The surface we are looking at is a stretch of helix with loops beside it, crowded with glutamates. It belongs to an anti-sigma factor antagonist from a Leptospiraceae bacterium, and a nanobody covers it. Every structure and outcome here is computed, and none has been checked by experiment.

Here is the target: MSSDFNEEAEILSVVIQSGELLAIRLNEDLKMENAPEFFEGFQQALEDTHSTVVVDFSRIRFVDSSGVGILLKCAHSIRNRGGRFRILGLSRALLSVFKLAGLLKIFEVMENEQAQKEYPALFE

And here is the starting nanobody: QVQLVESGGGLVQPGRSLRLSCAASGYNKVFLRMAWYRQAPGKQRELVASIRLHGRTYYADSVKGRFTISRDNGKNTVYLQMNSLKPEDTAVYYCNVSSKKYWGQGTQVTVSS

A model of the two together, with the target as the first chain:
């Protein structure tokens, strides 16, 4: 398995859930087998007040086409309500894949330095 | 408020079976992960089995092939079928949901001649 899964953890962790910000951290690679579970967890964490969603990829190294599809669905749902959907923490390999697929602008991918300044709780 | 109620524990002879149930109430969402833990006297609580919303399961090595976890999402209930019970399975069994956030009170399982 490309990322070590923790049998005691859920697929995502909610790091910040206050005001207009929802920040979540993925705990598993996103694949066809678990993409619907991620979407369910995302929907459960999302509140009507959230206008910025940040997804931290620092613990994962792989996303298949089903995972990309679910991320696009999440991003679309946030943008439909006038919000922003941002990704941070991509590995070098995954960043290259997202760049070649034209996803960096779609997901507003953040550089690590900017992400540390804006969302320091994610880097504790 | 979420409440978890375990049932199905008891005293049985080695080689027999028990089925544990844990019903959740006060939660209007589906749990992403449901699990059974156990704690024997003088030992740390340990993960026995877990099940994810989309069917993926985990079993501790000591129970593989003998125990089966399952869930009924319509009832917010998780089950543990325990076959071929051994004295070392003696413990209080706890239901857990949401990655250690919500716990039941526990049900005693005693396997003894």
């Amino acid at each position: 398995m490309s990322s070590d899964f923790n049998e005691e953890a859920e697929i995502l962790s909610v790091v910040i859930q206050s005001g207009e910000l929802l920040a979540i951290r993925l705990n598993e690679d996103l694949k066809m087998e678990n993409a619907p579970e991620f979407f369910e967890g995302f929907q459960q964490a999302l509140e009507d007040t959230h206008s910025t969603v940040v997804v931290d990829f620092s613990r994962i190294r792989f996303v298949d086409s089903s995972g990309v599809g679910i991320l696009l669905k999440c991003a679309h749902s946030i943008r439909n309500r006038g919000g922003r959907f941002r990704i941070l923490g991509l590995s070098r390999a995954l960043l290259s894949v997202f760049k070649l697929a034209g996803l960096l602008k779609i997901f507003e991918v953040m550089e690590n330095e900017q992400a540390q300044k804006e969302y320091p709780a994610l880097f504790e | 408020q979420v409440q978890l109620v375990e049932s199905g524990g008891g005293l049985v002879q080695p080689g027999r079976s028990l089925r544990l149930s844990c019903a959740a109430s006060g939660y209007n969402k589906v749990f992403l992960r449901m699990a059974w833990y156990r704690q024997a006297p003088g030992k740390q609580r340990e993960l026995v089995a877990s099940i994810r919303l989309h069917g993926r399961t985990y079993y501790a090595d000591s129970v593989k092939g003998r125990f089966t976890i399952s869930r009924d999402n319509g009832k917010n209930t998780v089950y543990l079928q325990m076959n071929s019970l051994k004295p070392e399975d003696t413990a209080v069994y706890y239901c857990n949901v949401s990655s250690k956030k919500y716990w039941g009170q526990g049900t005693q399982v005693t396997v003894s001649s």

Numbering runs sequentially along each chain, without an antibody scheme. The target offers Glu7, Glu8, Ala9, Glu10 and Glu28 in loops, and Pro36, Glu37, Glu40, Gly41 and Gln44 on the helix. The nanobody meets them with its binding loops, CDR1, CDR2 and CDR3, and a little framework. Each round mutates the best design so far and is judged against it.

We begin in CDR2 with leucine 53 to isoleucine. The leucine rests against the target's Glu37 and Glu40. Owing to this mutation, the modelled complex strengthens, so we keep it. Isoleucine touches the same glutamates, while the binder's Arg52 gains a hydrogen bond to the backbone of target Asn6. Branching nearer the backbone may settle the loop.

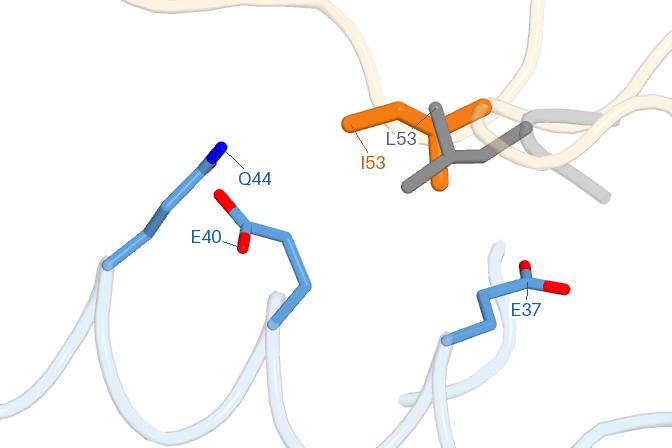
Leucine 53 to isoleucine beside Glu37, Glu40 and Gln44, with the old side chain gray, the new one orange and target residues blue. Here and below, any dashes link polar atoms that lie close in one sampled model; a bond that most other predictions lack is treated as absent in the text.

Next comes serine 98 to proline in CDR3, where the serine grazes the target's Glu10. The change seems to hurt predicted binding. Proline only skims Glu8, Ala9 and Glu10, and the binder's Arg33 trades its bond to the Glu7 backbone for neighboring ones. The rigid ring may distort the local fit.

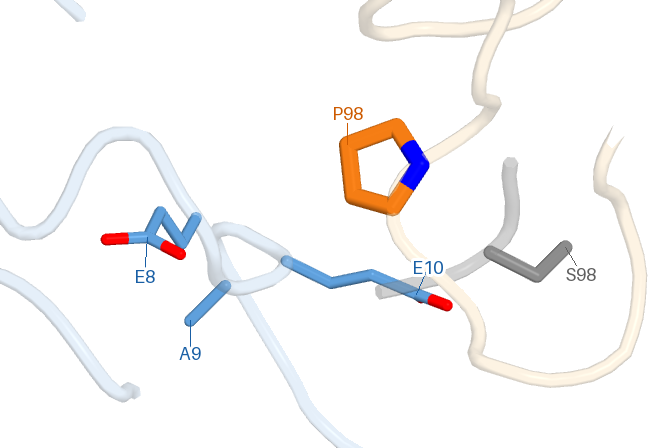
Serine 98 to proline near target Glu8, Ala9 and Glu10.

Now we pair arginine 33 to lysine in CDR1 with arginine 52 to glycine in CDR2. Both arginines bond to the backbone of the target loop around Glu7, and Arg52 forms salt bridges with Glu7, Glu28 and Glu37. In simulations, this variant binds far less favorably, with no reliable placement on the target. Lost charge and hydrogen bonds probably matter, though we cannot divide the blame.

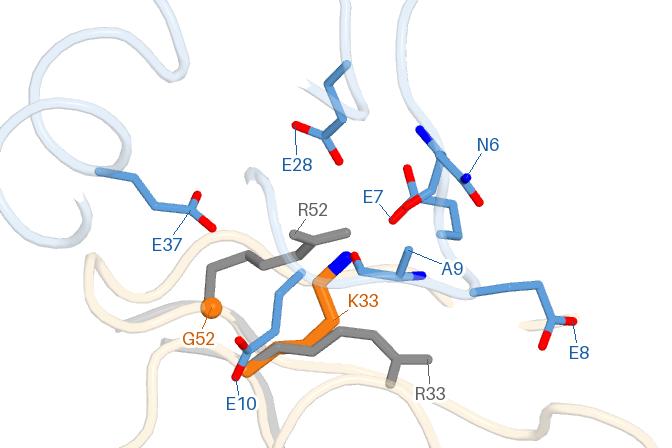
Arginine 33 to lysine and arginine 52 to glycine, overlaid on the earlier pose by target Glu7, Glu28 and Glu37.

Another pair is tyrosine 27 to phenylalanine in CDR1 and serine 50 to methionine in CDR2. The old residues lightly brush the target's Gln44 and Glu7, respectively. The predicted verdict is strongly unfavorable. Phenylalanine still brushes Gln44 and methionine reaches Phe5 and Glu7, but the binder's Arg52 loses its Glu7 salt bridge. Crowding by methionine is plausible, although either mutation could be responsible.

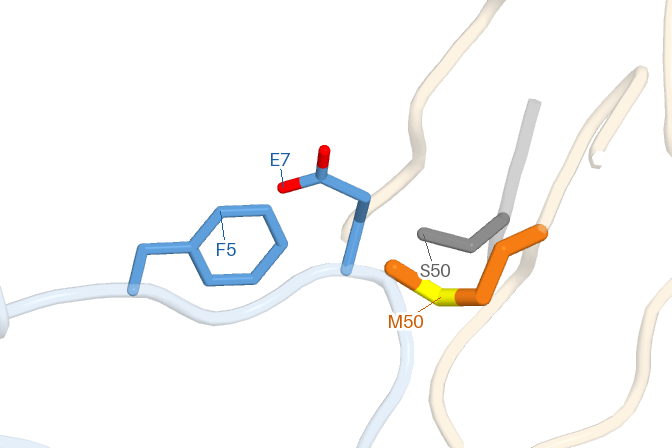
Serine 50 to methionine beside target Phe5 and Glu7.

We turn to histidine 54 to tyrosine, in CDR2, where the histidine leans on the target's Pro36. This is predicted to leave binding about the same, and we keep histidine. The larger ring also covers Glu37 and Glu40, but contacts slip elsewhere, including the bridge from binder Arg52 to target Glu7. Gains and losses may cancel.

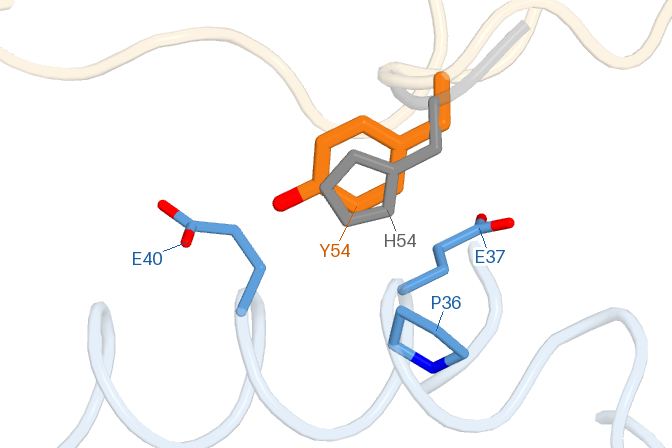
Histidine 54 to tyrosine near target Pro36, Glu37 and Glu40.

What about serine 99 to tryptophan? This CDR3 serine hydrogen-bonds to the backbone of the target's Glu10. The mutation renders the binder much less potent in the model. The nanobody shifts, and tryptophan lies against the target's Phe5, Leu12, Val14, Gly41 and Ala45. Those contacts look attractive, but the ring apparently cannot fit without disturbing the original arrangement.

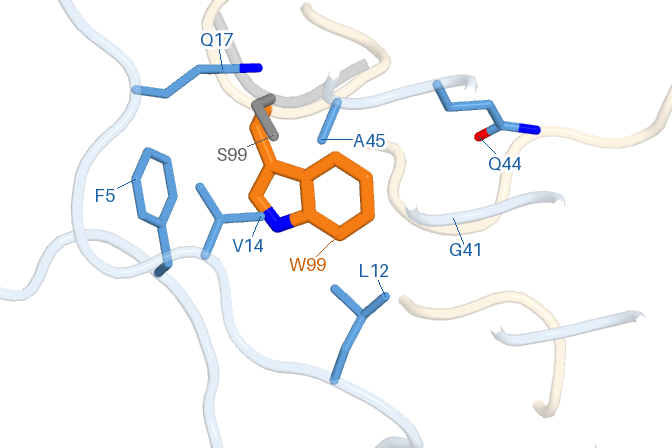
Serine 99 to tryptophan, with the old binder overlaid on the new pose, near target Phe5, Leu12, Val14, Gly41 and Ala45.

Back in CDR2, we take arginine 56 to glycine. The arginine touches the target's Phe5 and pairs with Glu7, Glu28 and Glu37. With this mutation, the computed complex weakens sharply. Glycine makes no lasting contact, which likely leaves that acidic cluster short of a positive partner.

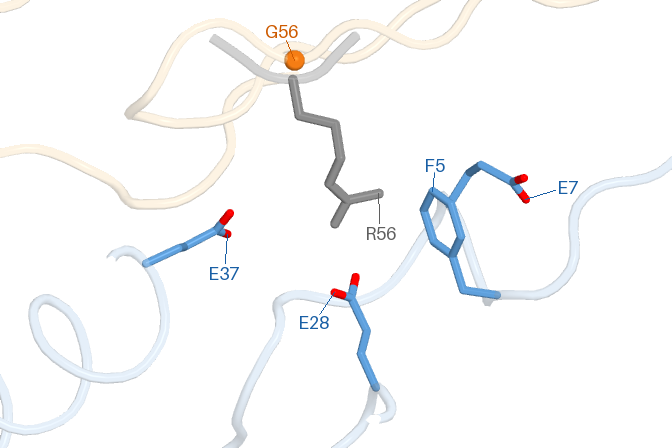
Arginine 56 to glycine, with target Phe5, Glu7, Glu28 and Glu37.

This round combines histidine 54 to proline with serine 98 to lysine. The histidine sits against the target's Pro36, and the serine grazes Glu10. The change seems to help predicted binding, and both mutations join Ile53 in the best design so far. Each new residue only brushes its old neighbor. Elsewhere, binder Tyr27 gains a hydrogen bond to target Gln44, and Arg52 gains one to the target's Glu7 backbone. Proline may stiffen CDR2 and lysine may suit the acidic surroundings, but neither is tested alone.

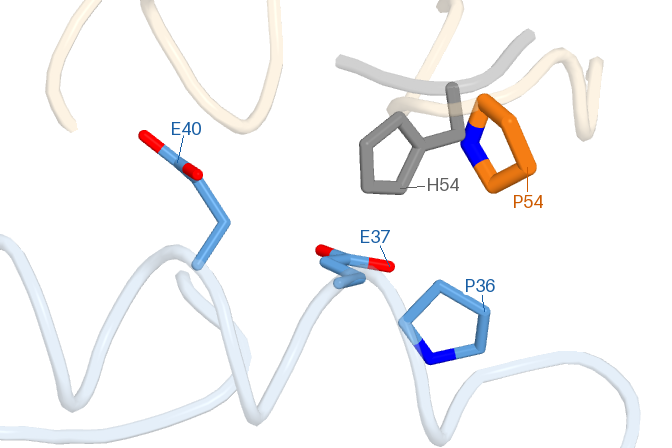
Histidine 54 to proline near target Pro36, Glu37 and Glu40.

From there we try arginine 52 to glutamate with serine 99 to methionine. The arginine bridges to the target's Glu28 and Glu37, while the serine bonds with Glu8 and Glu10. The simulated variant binds far less favorably and finds no dependable orientation. Glutamate should be repelled here, and methionine lacks serine's hydroxyl, so both are suspects.

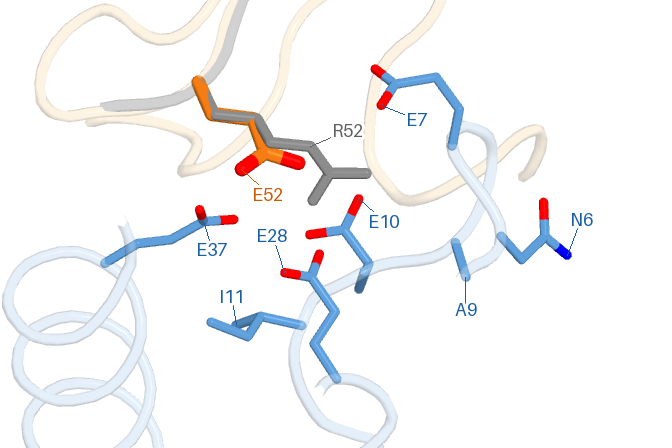
Arginine 52 to glutamate, overlaid on the earlier pose by target Glu7, Glu28 and Glu37.

Within CDR2, we change arginine 56 to aspartate and tyrosine 58 to arginine. Arg56 pairs with the target's Glu28 and Glu37, and Tyr58 lies against Glu7. The computed verdict is heavily unfavorable. Aspartate holds no steady contact, while the new arginine bridges to Glu8 and Glu28. Binder Tyr37 also loses its grip on target Glu8. A nearby positive charge apparently cannot rescue this combination.

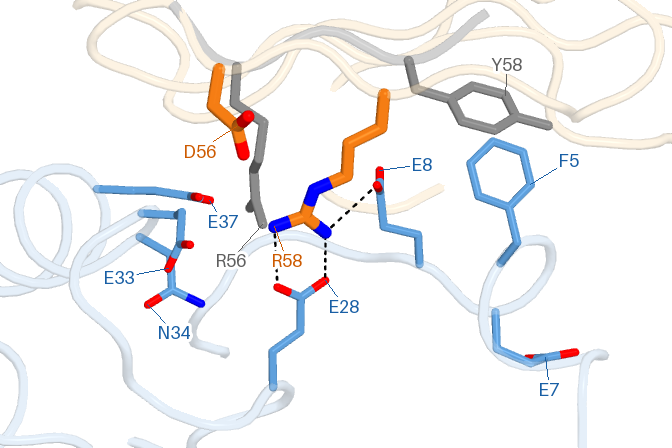
Arginine 56 to aspartate and tyrosine 58 to arginine, among target Glu7, Glu8, Glu28 and Glu37.

Now consider arginine 56 to lysine alone, at the same salt bridges to target Glu28 and Glu37. This is predicted to weaken binding greatly. Lysine keeps the charge yet engages neither glutamate steadily. The site seems to need arginine's reach and its broad guanidinium group, which can donate hydrogen bonds in several directions.

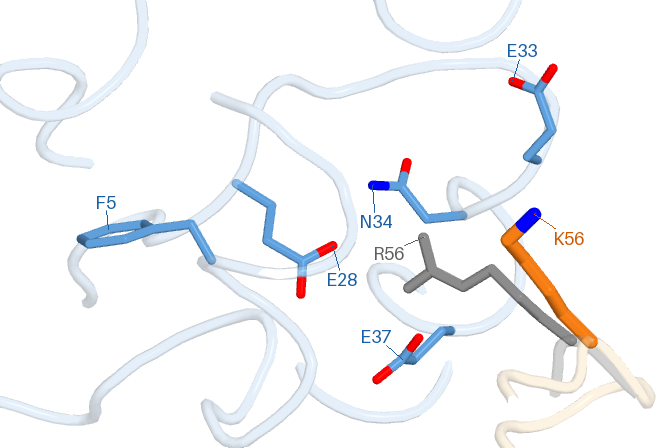
Arginine 56 to lysine near target Glu28 and Glu37.

Over in CDR1, we take arginine 33 to serine. The arginine bonds to the target's Glu7 backbone and lies along Glu8. The mutation leaves the binder far less potent, by prediction. Serine keeps no stable contact, and binder Ser99 loses touch with target Ala9. A short, neutral side chain probably cannot reach and hold this acidic loop.

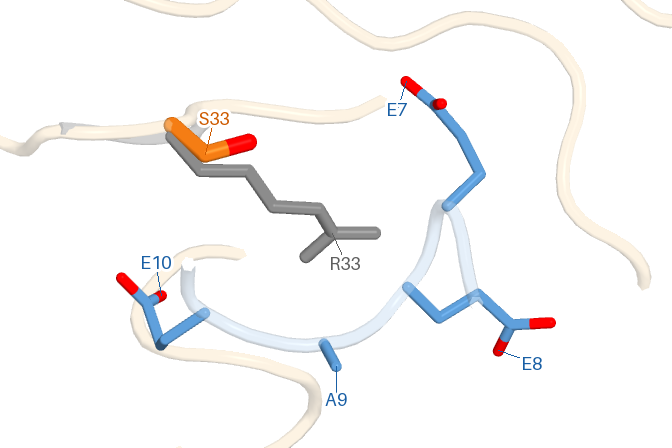
Arginine 33 to serine beside target Glu7, Glu8, Ala9 and Glu10.

Next are leucine 32 to methionine in CDR1 and tyrosine 58 to leucine in CDR2. The leucine nestles against the target's Glu40 and Gly41, and the tyrosine against Glu7. Owing to the pair, the modelled complex weakens badly, and its arrangement becomes uncertain. Both replacements are hydrophobic, so shape may matter at one site or both.

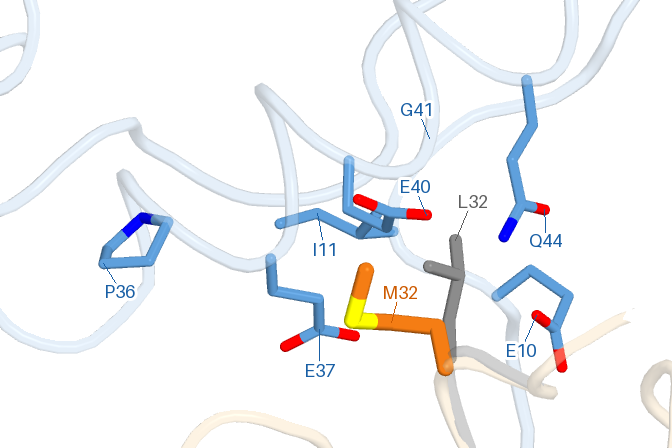
Leucine 32 to methionine, overlaid on the earlier pose by target Glu40 and Gly41.

We return to CDR2 for arginine 52 to asparagine. Besides its bridges to target Glu28 and Glu37, the arginine bonds to the backbone of Glu7 and Ala9. The change seems to hurt predicted binding severely, leaving no trustworthy complex. Asparagine can hydrogen-bond, but presumably lacks the length and charge to tie loop and helix together.

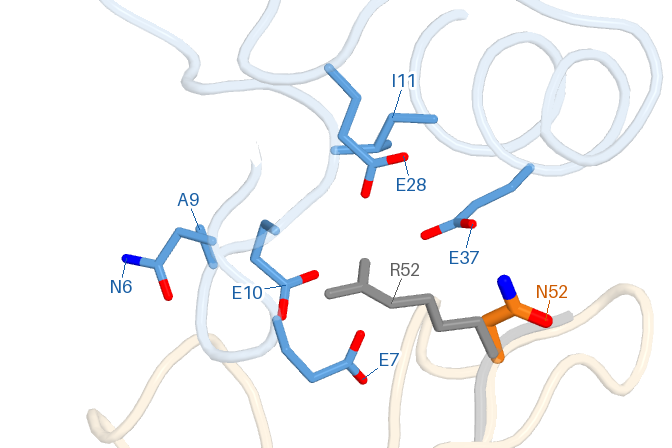
Arginine 52 to asparagine, overlaid on the earlier pose by target Glu7, Ala9, Glu28 and Glu37.

Then we try arginine 52 to methionine, starting from those same contacts. In simulations, this variant binds far less favorably, and its position is unresolved. Methionine is long and flexible but has no charged tip, suggesting that length alone is insufficient.

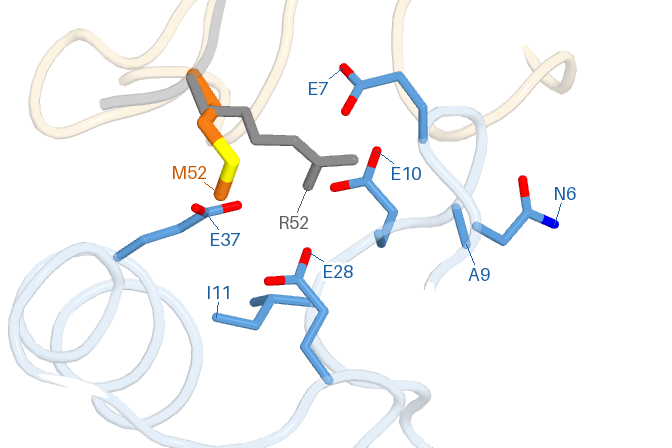
Arginine 52 to methionine, overlaid on the earlier pose by target Glu7, Ala9, Glu28 and Glu37.

Here is leucine 32 to serine, at the CDR1 contact with target Glu40 and Gly41. The predicted verdict is sharply unfavorable, with no convincing fit. Glycine leaves an opening on the helix surface that leucine can cover, and serine is probably too small and polar to do so.

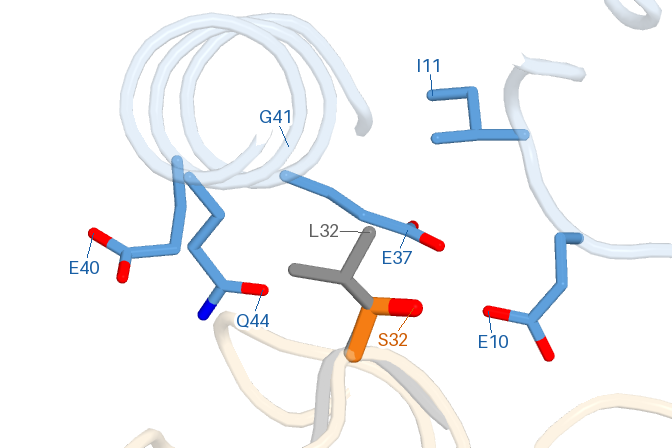
Leucine 32 to serine, overlaid on the earlier pose by target Glu40 and Gly41.

We also take arginine 52 to serine, where the arginine links the target's Glu7 and Ala9 backbone with Glu28 and Glu37. This is predicted to weaken binding drastically, and no placement is credible. Like the other replacements here, serine lacks the long, positively charged side chain this site appears to need.

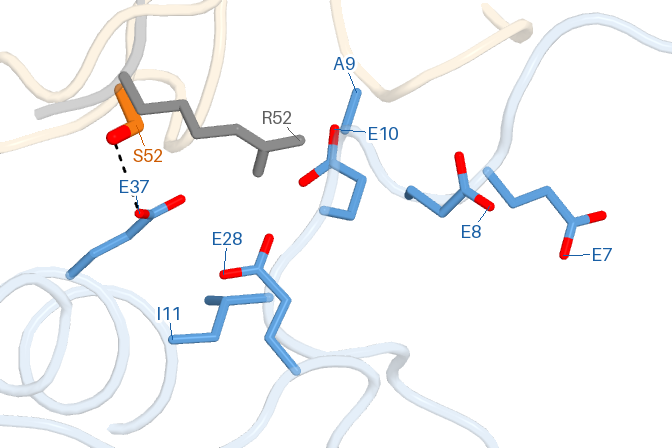
Arginine 52 to serine near target Glu7, Ala9, Glu28 and Glu37.

The overall best design carries Ile53, Pro54 and Lys98. It is predicted to bind better than the start, with a confidently modelled interface.

Its sequence is: QVQLVESGGGLVQPGRSLRLSCAASGYNKVFLRMAWYRQAPGKQRELVASIRIPGRTYYADSVKGRFTISRDNGKNTVYLQMNSLKPEDTAVYYCNVKSKKYWGQGTQVTVSS

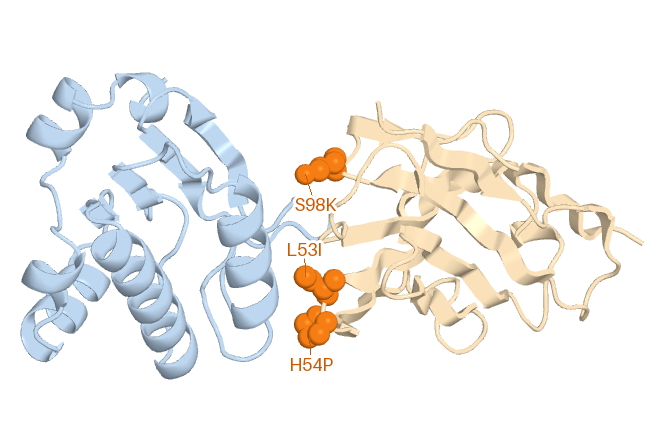
The whole final complex, with the target pale blue, the binder pale orange and side chains that differ from the start as orange spheres.

So what does this target want? The predictions favor arginine at binder positions 52 and 56, facing the target's Glu28 and Glu37, and at 33, holding the Glu7 backbone. They favor leucine at 32 over the target's Gly41, isoleucine at 53 against Glu37 and Glu40, and a small hydrogen-bonding residue at 99. Around that core, binder Tyr27, Lys29 and Val30 hold the target's Gln44, while Tyr37 and Lys100 engage Glu8, and Tyr58 covers Glu7.

The predicted gains come from adjusting positions beside the core, including proline at 54 together with lysine at 98. The models argue against proline at 98, bulk at 99, shrinking Leu32 and replacing any of those arginines. At 56, even lysine falls short, so a positive charge seems to need the right shape as well.